Mutating a nanobody against holo-[acyl-carrier-protein] synthase

The target is holo-[acyl-carrier-protein] synthase from Gammaproteobacteria, the enzyme that attaches a phosphopantetheine arm to acyl carrier protein. The site spans several strands and neighboring helices and loops, mixing charged and hydrophobic side chains.

Target sequence: MIIGIGVDIAETARFEKLIAKYGVRFARRILTDDELAEFDRRKQSRVFLATRFAAKEAVAKALGTGIGVQLGFHSIQIDNDKQGKPLLRFLGSANDLLSRLEIKNALLSLSDEKHYVVAMVVLES

Starting nanobody: QLQLVESGGGLVQAGGSMRLSCAASRNIDNDYIGWHRQAPGKQRELVAKIIGGRIYYADSVKGRFTISRDNTKNTVYLQMNSLKVEDTAVYYCAALSRGQIFEYWGQGTQVTVSS

Predicted complex (target, then binder):
Amino acid sequence: MIIGIGVDIAETARFEKLIAKYGVRFARRILTDDELAEFDRRKQSRVFLATRFAAKEAVAKALGTGIGVQLGFHSIQIDNDKQGKPLLRFLGSANDLLSRLEIKNALLSLSDEKHYVVAMVVLES
Amino acid sequence: QLQLVESGGGLVQAGGSMRLSCAASRNIDNDYIGWHRQAPGKQRELVAKIIGGRIYYADSVKGRFTISRDNTKNTVYLQMNSLKVEDTAVYYCAALSRGQIFEYWGQGTQVTVSS
């Protein structure tokens, strides 16, 4: 049963500007340590950062919690499988929150174009 | 439902080698796969993981342990060389499929390294 849906769109130029102004310090606010390592491997791609931001915002929207008190940027990690498909992982105490809400599946789809990235999350029980 | 069964644990002297196996009940090529360990009185810790064709090791085992995968047998291995007493723990494999929130865990296999 679907119990939550979230979508977020992010403009890539915003992230290019923020990376240029603040460097890795800005990315560290959004990315986990593992994601930062991947960000560096991808030559600090603005698209990579924008997709991670949009995905995490979409999770928060699907939960109805917002990013902050119960679910932080560092409590959510996105990896890619061998086919390049996104895999959501929840870290720290976020697992307890999701267990209490009886959420068993979180599906993520990502799409990007030159100027925008879109993330959609479906939560299932 | 995914089932994971670890094997290969036992007693070994410090400096020795051991290979652990984790047999999966289905194809796991696109899953997050990891080896974790839990020493007595300690929290479970990640030892090695494979995701998206990338391999990561905990600093404590780098250069001594090697994780590998045989996709034709749905099996993940942990080759452990130059074993130390500190490596004594129950070793677990874990998998997470795309879309799943919670990792699926095996039962564990005991590794005991004696001096």

All structures and outcomes here are computed, so each verdict reflects a predicted interface and not a measured affinity. Residues are numbered sequentially along each chain, without an antibody numbering scheme. Each variant is made from, and compared with, the working design, meaning the best nanobody so far.

1. In the binder's CDR3, R98 rests against target K85 and P86 and hydrogen-bonds to the backbone of P86 and L108. What does R to K at position 98 do? Result: predicted affinity is far lower, and R98 stays. The variant has no reliable modelled pose. Lysine keeps the charge, which suggests that arginine's reach or its broad, hydrogen-bonding tip matters.

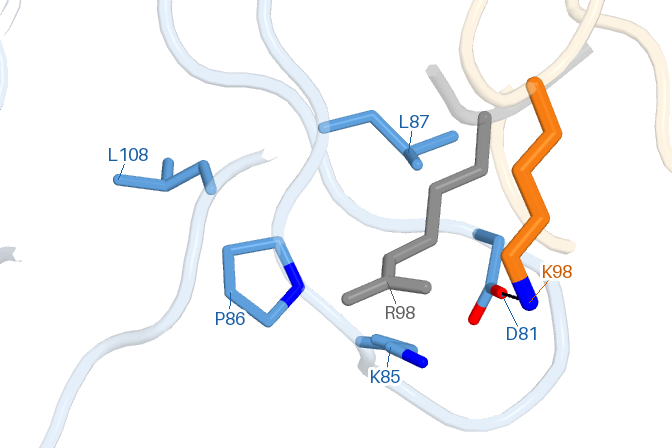
R to K at position 98, with the old side chain gray, the new one orange, and target K85, P86 and L108 among the blue residues. Only one of the repeated predictions is pictured each time, with dashes for its possible hydrogen bonds; the text follows the consensus of the predictions, so the two can differ.

2. R54 in CDR2 forms a salt bridge with target E38 and lies against the like-charged R41. How does R to S at position 54 fare? Result: the calculation disfavors it and cannot place the binder with confidence. Losing the salt bridge probably outweighs any relief from repulsion.

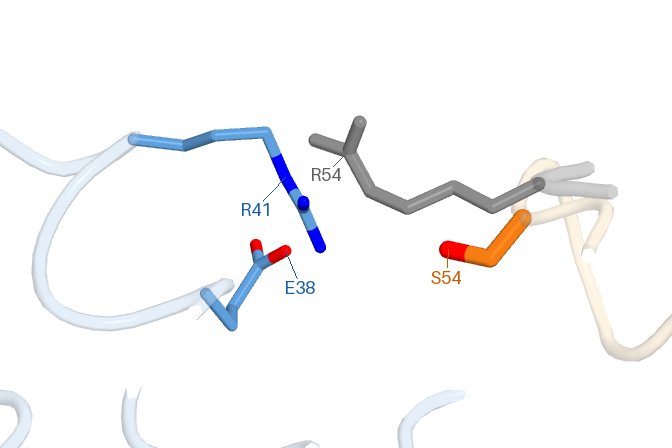
R to S at position 54, beside target E38 and R41.

3. Y56 in CDR2 makes no consistent contact with the target. Does Y to N at position 56 matter? Result: the mutation is predicted to be strongly beneficial and enters the working design. Asparagine has no consistent partner here either, so the contacts do not explain the gain.

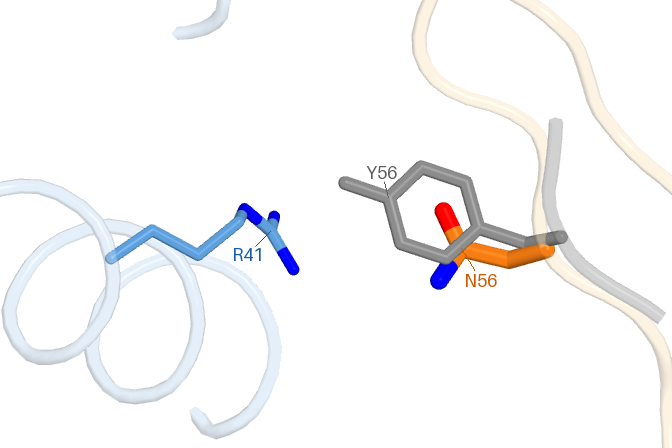
Y to N at position 56, shown with target R41.

4. G99 in CDR3 shares a backbone hydrogen bond with target A106. What follows from G to A at position 99? Result: the modelled interaction gets much weaker, and no dependable pose emerges. There may be no room for a methyl group, or the loop may need a backbone shape that glycine adopts most easily.

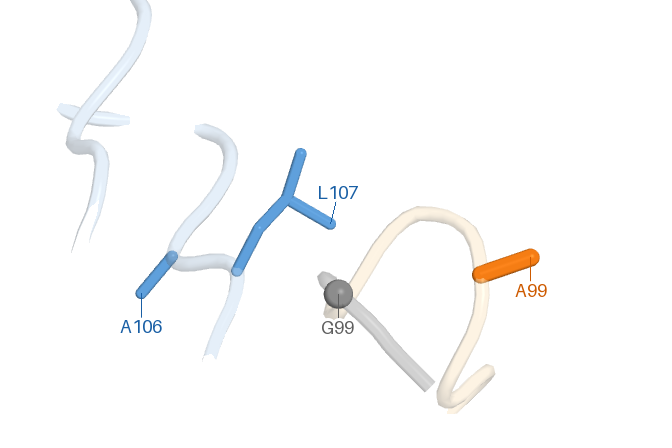
G to A at position 99, overlaid on the earlier design's pose near target A106 and L107.

5. I101 in CDR3 nestles among target F90, L98, I103, K104, N105 and A106, its backbone hydrogen-bonded to that of K104. What is the effect of I to V at position 101? Result: the variant is superior by the score and becomes the working design. Valine keeps all these contacts except A106, and binder F102 now touches target K104. The smaller side chain may let the loop settle more comfortably.

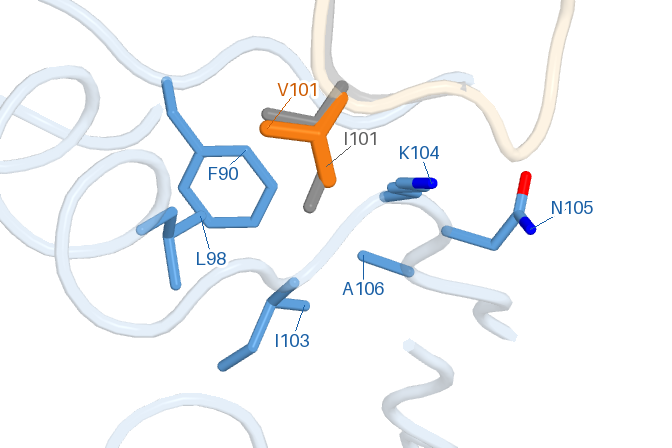
I to V at position 101, among target F90, L98, I103 and K104.

6. I51 in CDR2 lies against target D79 and D81. How does I to M at position 51 compare? Result: predicted affinity is lower. Methionine also reaches target L87, but binder N30 loses its hydrogen bond to the target K82 backbone and its contact with Q83. Binder R69 also comes near the like-charged K82. The longer side chain may shift the neighboring loops.

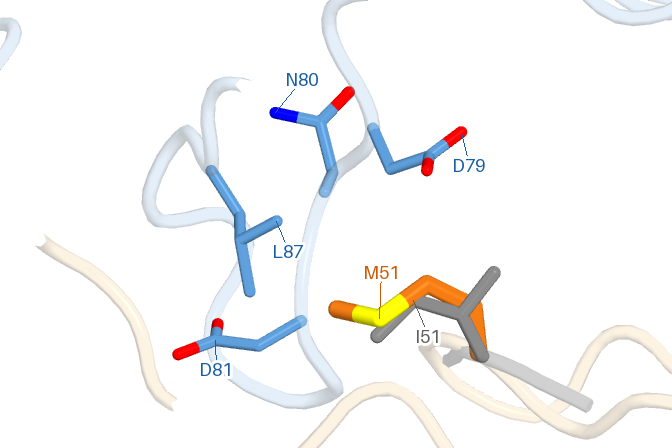
I to M at position 51, with target D79, D81 and L87.

7. Binder R98 now lies along target K85, P86 and L87, close to the positive charge of K85. What happens with R to I at position 98? Result: it is predicted to be highly deleterious. Isoleucine touches target D81, K85 and L87 but misses P86, and binder N30 loses its hold on target K82 and Q83. Removing the like charge apparently cannot make up for losing arginine's fit.

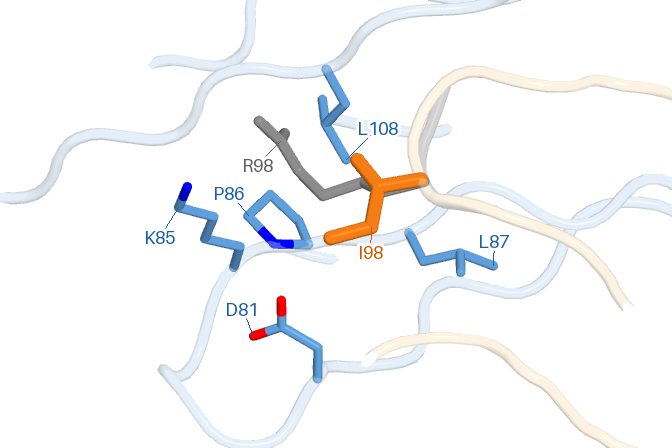
R to I at position 98, with target D81, K85, P86 and L87.

8. K49 in CDR2 makes a salt bridge with target D34 but sits near the positive R89. What does K to Y at position 49 bring? Result: the calculation favors it, and it is carried forward. Tyrosine lies against target D34 and hydrogen-bonds to D34 and Q77. Binder Y32 gains contact with target L87, and binder N56 gains a hydrogen bond to D34. A neutral donor probably satisfies D34 without repelling R89.

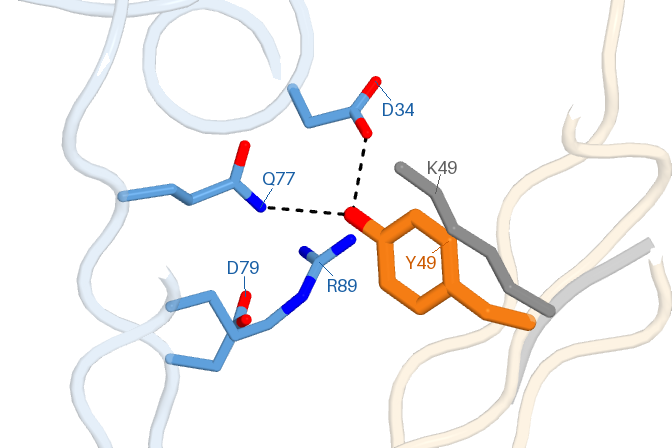
K to Y at position 49, with target D34, Q77 and R89.

9. F102 in CDR3 covers target N95, L98, S99 and K104. How does the design respond to F to V at position 102? Result: the mutation is predicted to be neutral, and F102 stays. Valine only grazes target K104, while binder Y32 loses target L87 and binder N56 loses its bond to target D34. Despite its many contacts, the ring seems to contribute little.

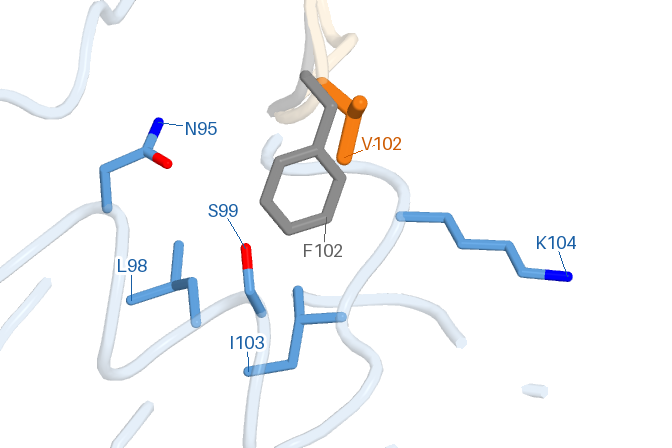
F to V at position 102, with target N95, L98, S99 and K104.

10. Binder R98 still contacts target K85, P86 and L87. What does R to K at position 98 do in the current working design? Result: it is again far inferior by the score. Lysine only brushes those residues. Binder L96 gains target L87, but binder N30, Y32 and V101 lose target Q83, L87 and I103, respectively. Arginine may help seat the whole interface.

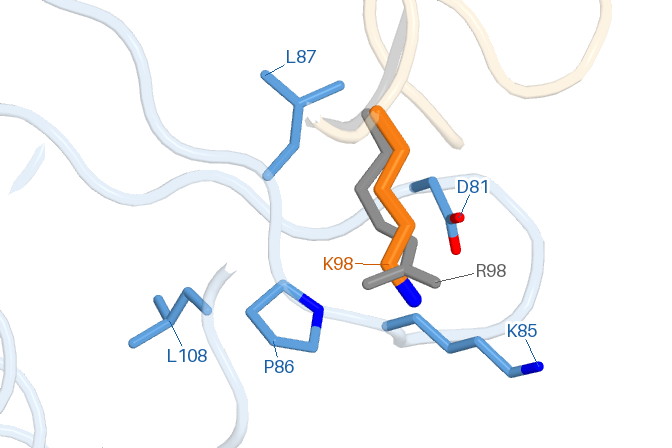
R to K at position 98, with target K85, P86 and L87.

11. N30 in CDR1 touches target D81 and Q83 and hydrogen-bonds to the K82 backbone. What comes of N to Y at position 30? Result: predicted affinity is much lower, and the binder's placement becomes uncertain. The ring is probably too bulky to reproduce asparagine's close polar fit against this target loop.

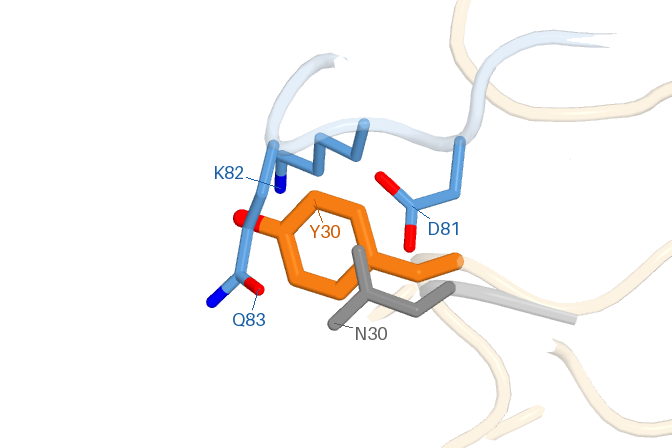
N to Y at position 30, overlaid on the earlier design's pose near target D81, K82 and Q83.

12. Binder I51 remains against target D79 and D81. Does I to L at position 51, which moves the side chain's branch point, change anything? Result: the modelled interaction gets weaker. Leucine adds target L87, but binder Y32 loses that contact and binder N30 loses its bond to target K82. Like methionine, leucine seems to reach L87 at the expense of CDR1.

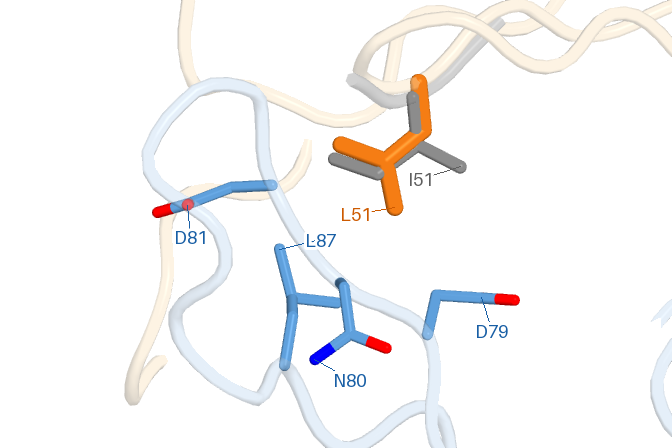
I to L at position 51, with target D79, D81 and L87.

13. G52 in CDR2 only skims target N80, D81 and K82. How does G to I at position 52 turn out? Result: it is strongly disfavored by the calculation. Isoleucine contacts target D81 and K82, and binder R54 gains a salt bridge with target D79. However, binder N30, Y32 and I51 lose target Q83, L87 and D81, respectively. The added bulk may act as a wedge.

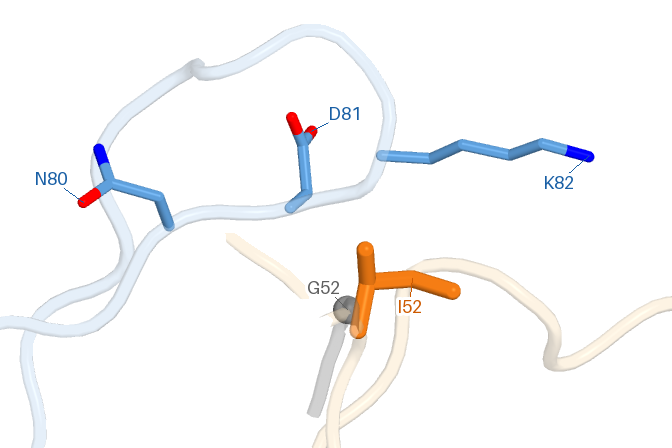
G to I at position 52, with target N80, D81 and K82.

14. Binder Y49 hydrogen-bonds to target D34 and Q77. What about Y to E at position 49? Result: the mutation is predicted to be severely deleterious, leaving no trustworthy pose. Glutamate probably repels D34, and it lacks the hydroxyl with which tyrosine donates a hydrogen bond.

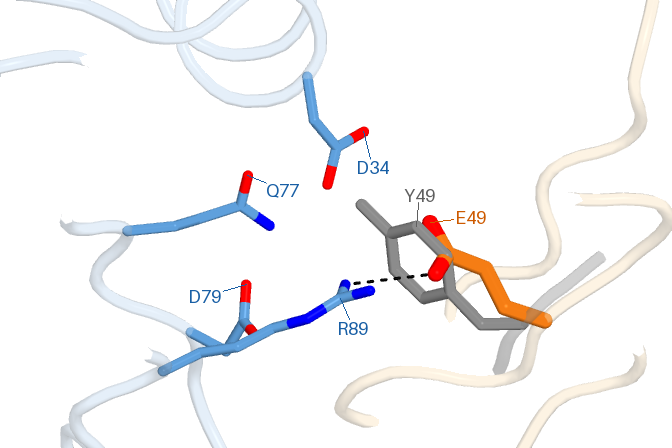
Y to E at position 49, with target D34, Q77, D79 and R89.

15. Binder G99 retains its backbone bond to target A106. Where does G to V at position 99 lead? Result: predicted affinity is far lower, with no clear binding pose. Together with the alanine variant, this suggests that the position has little tolerance for a side chain.

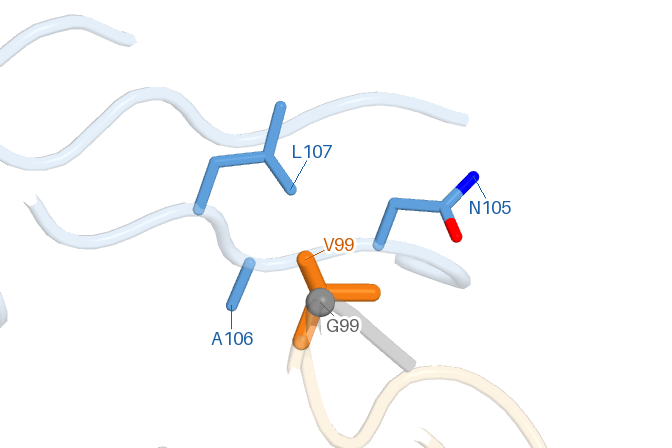
G to V at position 99, overlaid on the earlier design's pose near target N105, A106 and L107.

16. Binder N56 now touches target D34 and hydrogen-bonds to it. What is the effect of N to Q at position 56? Result: the variant is about equal by the score, so N56 stays. Glutamine touches D34 without the hydrogen bond, and binder D29 loses its salt bridge with target K82. Neither interaction appears decisive.

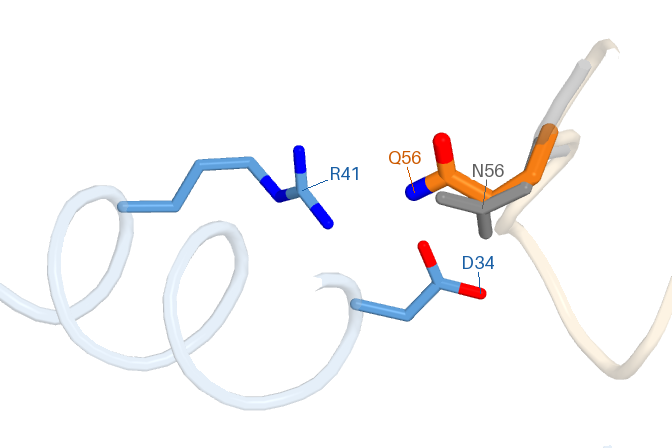
N to Q at position 56, with target D34 and R41.

The best design overall carries Y to N at position 56, I to V at position 101 and K to Y at position 49. It is far superior to the start by the score, and its interface is predicted with confidence.

Final nanobody: QLQLVESGGGLVQAGGSMRLSCAASRNIDNDYIGWHRQAPGKQRELVAYIIGGRINYADSVKGRFTISRDNTKNTVYLQMNSLKVEDTAVYYCAALSRGQVFEYWGQGTQVTVSS

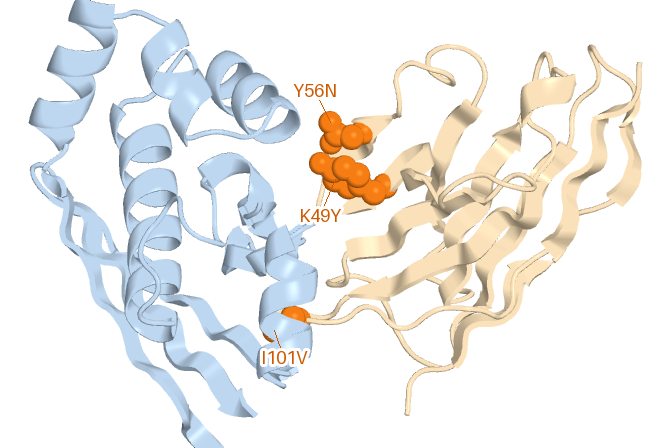
The final complex, with the target pale blue, the binder pale orange, and side chains that differ from the start as orange spheres.

Against this target, the predictions favor a CDR3 with arginine at 98 along target K85 to L87, glycine at 99 bonded to the target A106 backbone, and a compact valine at 101 against target F90 and L98. In CDR2, they favor tyrosine at 49 as a neutral partner for target D34 and Q77, isoleucine at 51, glycine at 52, arginine at 54 opposite target E38, and an amide side chain over tyrosine at 56. In CDR1, they favor a small, polar asparagine at 30 against target D81 to Q83. Binder position 102 accepts either phenylalanine or valine.

The predictions argue against added bulk at binder positions 30, 52 and 99, negative charge at 49, and lysine as a stand-in for arginine at 98. They also disfavor variants that gain a local contact while loosening CDR1.